# Reviewing a minibinder against a gammaproteobacterial chaperone

An isoleucine was the landmark of this site on a molecular chaperone from Gammaproteobacteria. It lay on the strand that paired with the starting 68-residue minibinder, and side chains from different binder helices converged on it.

Target sequence: MHSSCLKKLIASIILISNVTYSSFTLATVTMVGNRIIYPADAKERMLQFSNPDNIPYMVQVWTDINTPNSKPESADGPFIATPQLFKIESDQGQVVRLMFNNKLNLPTDRESLFHFNFLQFPGVDDSQKEQNKIVLLVTSRLKIFYRPKKLSLAPEEISEKIKFKLSKNKLEVFNNSPYYATFDKVELLDTNKNVIATIKDPQMVAPFSNDRWSTQTTIKNVAIVKYSLINDFGVSINYQFSL

Starting binder: MSFEEFLKEMKESLKKEIEENKGKKSFGNRYTWESPEMTITPNPAVIINGKLKVFKNSQELLDYLDSL

Predicted complex (target, then binder):
Amino acid sequence: MHSSCLKKLIASIILISNVTYSSFTLATVTMVGNRIIYPADAKERMLQFSNPDNIPYMVQVWTDINTPNSKPESADGPFIATPQLFKIESDQGQVVRLMFNNKLNLPTDRESLFHFNFLQFPGVDDSQKEQNKIVLLVTSRLKIFYRPKKLSLAPEEISEKIKFKLSKNKLEVFNNSPYYATFDKVELLDTNKNVIATIKDPQMVAPFSNDRWSTQTTIKNVAIVKYSLINDFGVSINYQFSL
Amino acid sequence: MSFEEFLKEMKESLKKEIEENKGKKSFGNRYTWESPEMTITPNPAVIINGKLKVFKNSQELLDYLDSL
């Protein structure tokens, strides 16, 4: 019974996942990973792209410091990406080499934040190049964490430098680490570990910085902040802080 | 396909898409997606006589096609 029930459960999960995946994901160009860690002493970072779709795509990449909706012609990030423009055929991949250009003097005691962008649109072969058509241009934007060596703690230890203070309807968060702290989930618990409130859209907190998040209502009897941080691999790790 | 046939078909397709997605957070796969890690922004565009024109959304594209 135990083994048979487990096999049926696994098969059901796989089927549900496949259907859900097919229903919500249209096959398009993807990059491996959802954040880029750039060690300050690295010569380059290799970014892997793939095209699981059945048509070719054109891809253009660029970096910026902090300009939402930036364009390639206004790219101001301190990186060189090679190639900057490329075609990926169906079921093929492409590696982009990302290199820091050494034109900014950045702090050596903390991470610096930049952004990587890639624009994709369907490629056309010669037989289709004169056709009138509608296409969809899709821009993906993700973070680059420029990381000096010899920071004051390991990235796995960020939680040791995260502190909270609760006031009537606000939760203050303090990031006393040299890393950007990316929160996934933040919950306020009572002494019985019941969830009393959840912070809506907890924002990333810069190195050696703080922020304040609304609890939406006045909160009583909070004993614990249960929170999660997204690590270097994009994995959410749970932590607790006693108020 | 003639240019007039192209316009007719594209306008009808856009009108259907806009109506089907009225009041929804997204238009099929034409929506901005945000997470702590990534922002994905789609922009519809048209290619006419080899020239690309990009729009903010499907309604702006429809308005442009209506102007032709």

That landmark was the target's Ile134. The binder's second strand ran alongside it, forming backbone hydrogen bonds with target Lys133, Val135, Leu137, Thr139 and Arg141. All structures and outcomes here were computed, and only experiments could confirm the effects on binding. Each trial applied swaps to the template, the best design up to that point.

## 1. F6W

Phe6, in the binder's first helix, rested against target Asn132 and Lys133. With tryptophan there, the design ranked higher and became the template. Trp6 kept the same partners, so its broader ring may simply have covered them better.

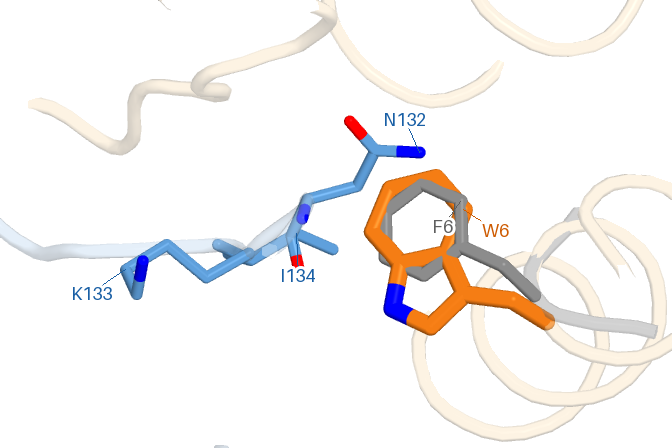
F6W beside target Asn132, Lys133 and Ile134, with the old side chain gray, the new one orange and target residues blue. Here and below, any dashes link polar atoms that lie close in one sampled model; the text goes by what most predictions agree on, which may be fewer bonds.

## 2. N29P

Asn29, in the binder's second helix, had no lasting contact with the target. Proline was predicted to be neutral and was not kept. It only grazed target Leu136, probably too lightly to matter.

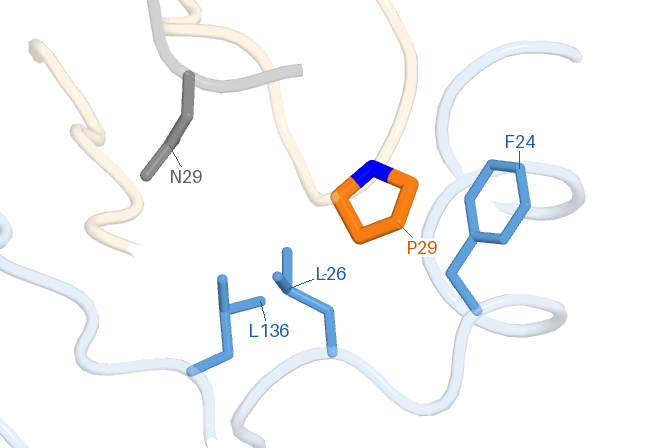
N29P with target Phe24, Leu26 and Leu136.

## 3. A45W and V54D

Binder Ala45 shared a backbone hydrogen bond with target Val135, while Val54, in the third strand, leaned on target Leu137. The pair ranked far lower and was discarded. No reliable binding arrangement emerged. A bulky ring on the pairing strand or a charge beside the leucine could each have been responsible.

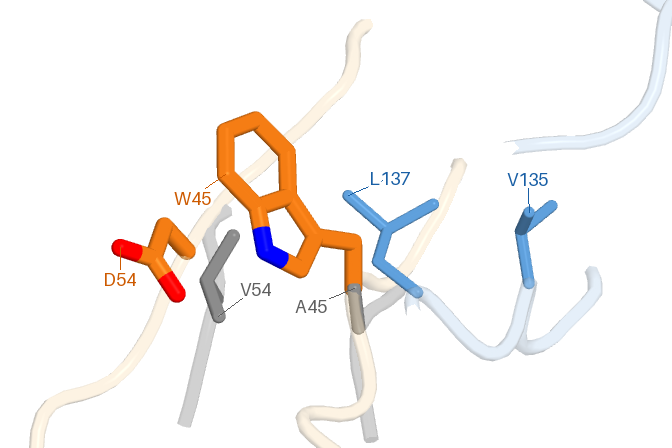
A45W and V54D with target Val135 and Leu137.

## 4. T32L and P42R

Thr32, in the binder's first strand, made no regular target contact, and Pro42, in the pairing strand, brushed target Leu137 and Val138. These swaps were predicted to be beneficial, and both joined Trp6 in the template.

The binder settled somewhat differently. Arg42 lay against target Leu136 and Val138, Leu32 formed no lasting contact, and binder Pro44 let go of Leu136. Arginine's long aliphatic stem may have suited this hydrophobic surface, and removing proline may have regularized the strand, but neither swap was tested alone.

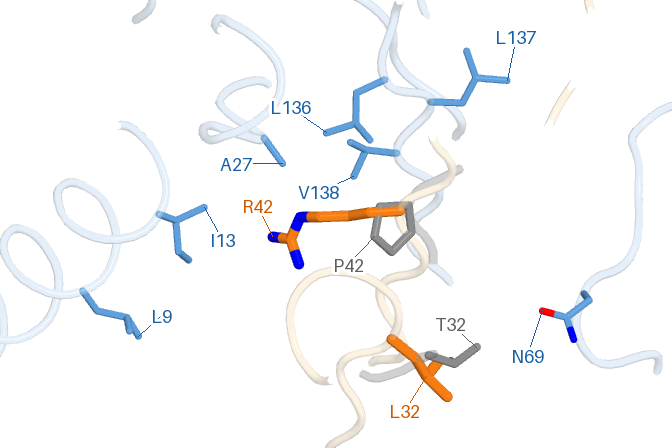
P42R and T32L with target residues including Ala27, Leu136, Leu137 and Val138.

## 5. M10V and A45F

Met10, in the binder's first helix, touched target Ile134. Ala45 bonded to target Val135 and, in this template, also nestled against Leu137. The variant ranked far lower and was dropped.

Val10 still reached Ile134, and Phe45 kept its backbone bond while spreading across target Pro122, Val135, Leu136 and Leu137. However, the binder moved, and its Ile48 lost target Asn132. The ring may have been accommodated at the expense of the overall fit, though shortening Met10 could also have hurt.

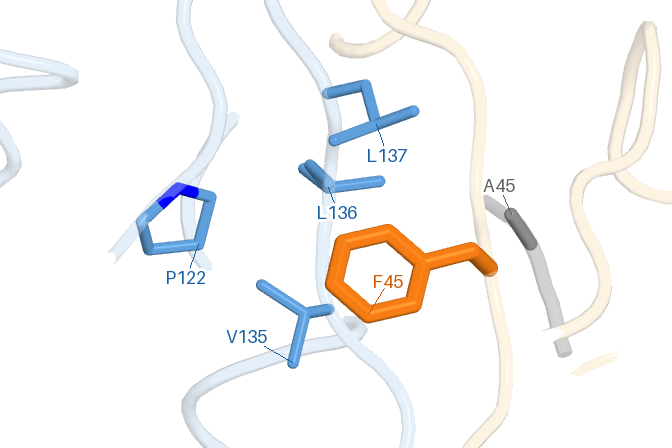
A45F among target Pro122, Val135, Leu136 and Leu137.

## 6. L14F and T41V

Leu14, in the binder's first helix, skimmed target Ile134, and binder Thr41 paired with the backbone of target Thr139. The combination was predicted to be deleterious, so the template stood.

Phe14 pressed more closely on Ile134 and Val41 retained the pairing. The binder shifted, though, and target Asn132 lost both a hydrogen bond from Trp6 and its contact with Ile48. Added bulk may have displaced the helix, but the loss of threonine's hydroxyl cannot be excluded as a cause.

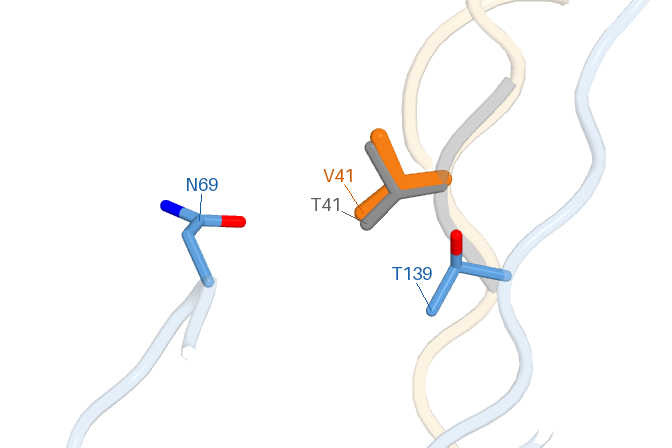
T41V near target Asn69 and Thr139.

## 7. N43D

Binder Asn43, midway along the pairing strand, bonded to the backbone of target Leu137. Aspartate ranked lower and was rejected. The bond survived a shift in the binder's position, leaving no clear explanation in the contacts. The neutral amide may have suited this environment better than an ionizable group.

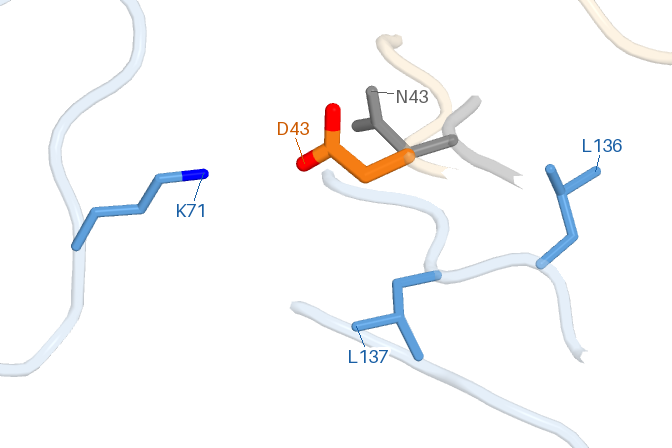
N43D with target Lys71, Leu136 and Leu137.

## 8. R42P and Q59K

Binder Arg42 lay across target Leu136 and Val138, whereas Gln59, in the third helix, had no consistent target partner. The two swaps ranked lower and were set aside. In the repositioned complex, Pro42 held only Leu136 and Lys59 remained unengaged. Losing Val138 was a plausible cause, although Q59K may have contributed.

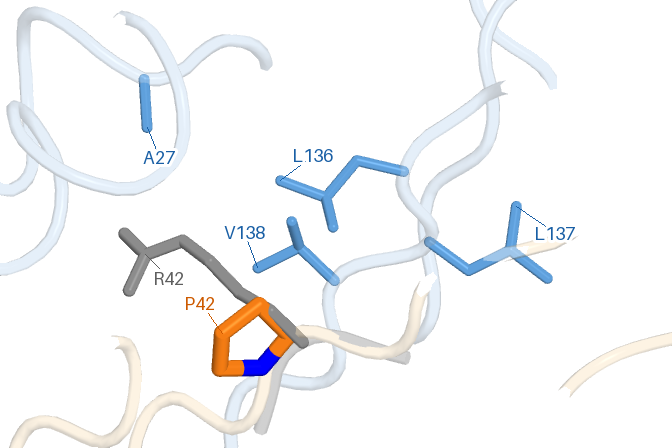
R42P with target Ala27, Leu136, Leu137 and Val138.

## 9. K56E

Lys56, in a binder loop, had no persistent contact with the target. Reversing its charge was predicted to be deleterious, and lysine stayed. Glu56 found no partner either, so the contacts did not explain the result.

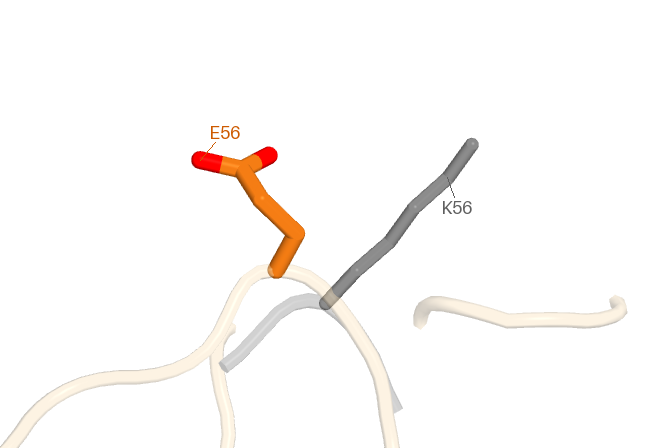
K56E, with no target residue close enough to be drawn.

## 10. E37D

Glu37, in the binder loop preceding the pairing strand, touched target Asn34 and Ile230 and formed a salt bridge with Arg35. Aspartate ranked about level, leaving the template unchanged. The shorter acid preserved all those interactions, which probably explained the tolerance, although binder Ile48 slipped off target Asn132.

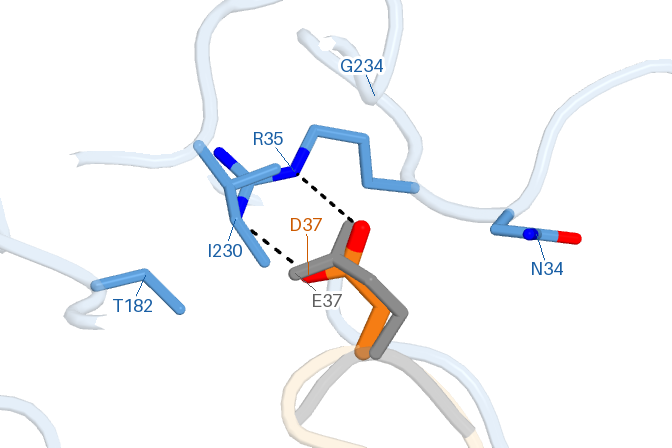
E37D with target residues including Asn34, Arg35 and Ile230.

## 11. M38E and N43H

On the binder's pairing strand, Met38 sat against target Leu142 and Asn43 bonded to target Leu137. This design ranked lower and was not retained. Glu38 and His43 maintained those contacts, but binder Ala45 lost its hold on Leu137. A carboxylate beside a leucine may have been unfavorable, or histidine may have fitted less well than asparagine.

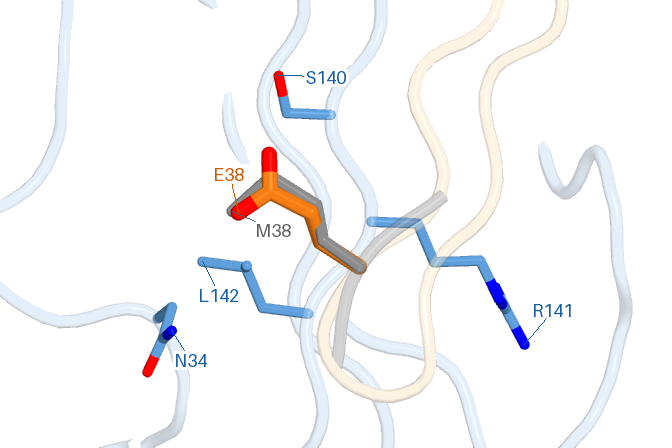
M38E with target Asn34, Ser140, Arg141 and Leu142.

## 12. E37M

This swap removed the charge from binder Glu37, the salt-bridge partner of target Arg35 and a neighbor of Asn34 and Ile230. It was predicted to be neutral and was not adopted. Met37 gave up the bridge but still touched Asn34 and Ile230, while binder Pro36 lost Ile230. Taken with E37D, this suggested that the charge was dispensable when those surfaces stayed covered.

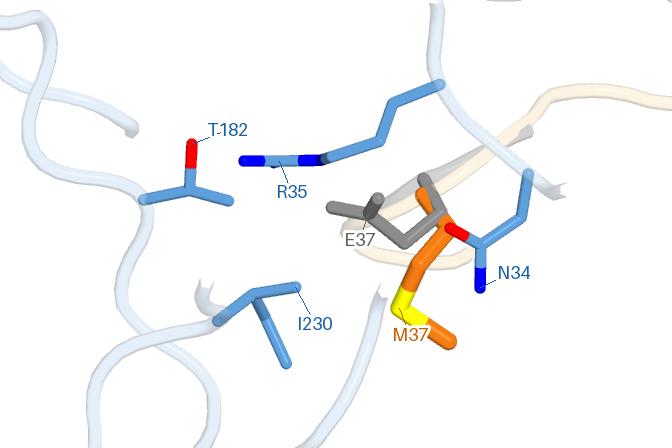
E37M with target Asn34, Arg35, Thr182 and Ile230.

## 13. S13Q and R42P

Ser13, in the binder's first helix, lightly touched target Val19, and binder Arg42 covered target Leu136 and Val138. The template was kept, as the variant ranked lower.

Gln13 grazed target Ile16 instead, and Pro42 again reached only Leu136. As the binder moved, Trp6 lost its hydrogen bond to target Asn132 and Ala45 parted from target Leu137. The repeated decline with proline supported a role for Arg42, though each reversion came with another swap.

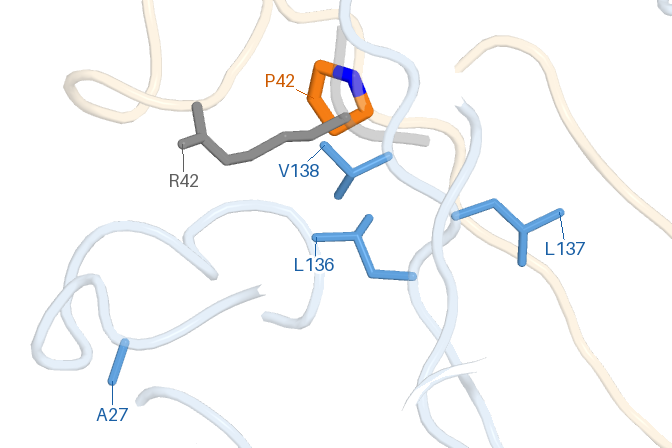
R42P alongside target Ala27, Leu136, Leu137 and Val138.

## 14. P36A and A45D

Pro36, in a binder loop, made a backbone hydrogen bond to target Lys143 and touched Ile230. Binder Ala45 engaged target Val135 and Leu137. Together, the swaps were predicted to be strongly deleterious and were abandoned.

The binder docked in a different arrangement, with Ala36 disengaged and Asp45 forming salt bridges to target Arg35 and Lys143. A charge may have been unwelcome at the original hydrophobic spot, or the loop may have needed proline's rigidity.

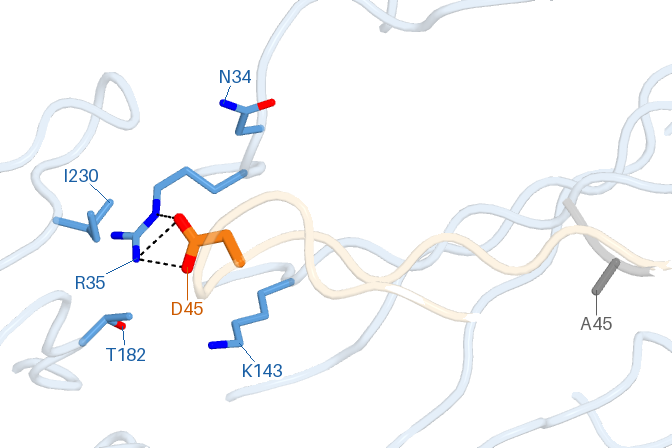
A45D with target residues including Asn34, Arg35 and Lys143.

## 15. V46Y

Val46, on the binder's pairing strand, fitted against target Ile134. Tyrosine ranked far lower and was not carried forward. It merely skirted target Asn132, Lys133 and Ile134. Binder Ile47 gained contact with target Val135, but Trp6 lost both its bond to Asn132 and its contact with Lys133. The ring was probably too large for the space around Ile134.

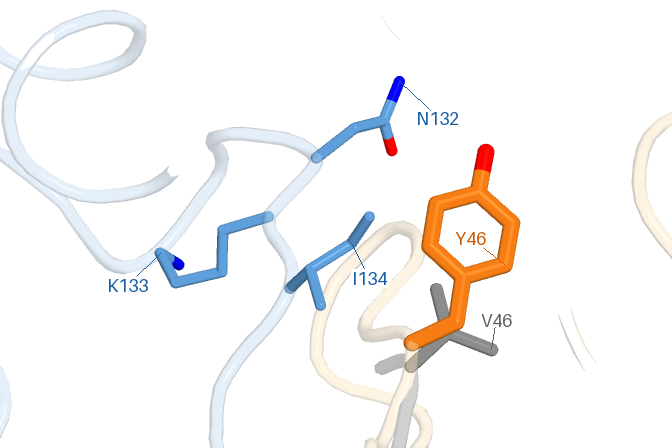
V46Y beside target Asn132, Lys133 and Ile134.

## The final design and what the target favored

The best design came from trial 4 and carried F6W, T32L and P42R. It ranked far higher than the start, with a confidently predicted interface.

Final binder: MSFEEWLKEMKESLKKEIEENKGKKSFGNRYLWESPEMTITRNPAVIINGKLKVFKNSQELLDYLDSL

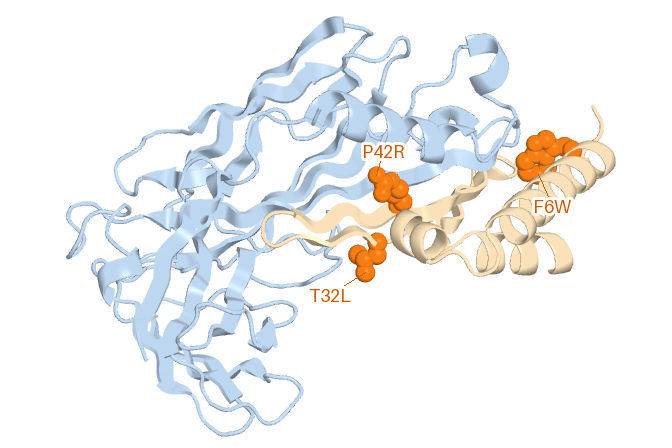
The final complex, with the target pale blue, the binder pale orange and side chains that differ from the start as orange spheres.

The predictions favored an intact backbone pairing between binder Thr39, Thr41, Asn43, Ala45 and Ile47 and the target strand from Arg141 to Lys133. Around it, they favored tryptophan at binder position 6 against target Asn132 and Lys133, and aliphatic side chains such as Met10, Val46 and Leu61 around target Ile134. Asparagine was preferred at binder position 43 and lysine at 56, while position 37 accepted either acid or methionine.

Evidence from paired swaps, though less certain, pointed to arginine over proline at binder position 42, a small nonpolar residue at 45, and keeping Pro36, Met38 and Val54. The changes to avoid, by these predictions, were a large ring at binder position 46, an acid at 43 or 56, and probably bulk or charge at 45. Extra contacts did not pay when the binder was displaced in making them.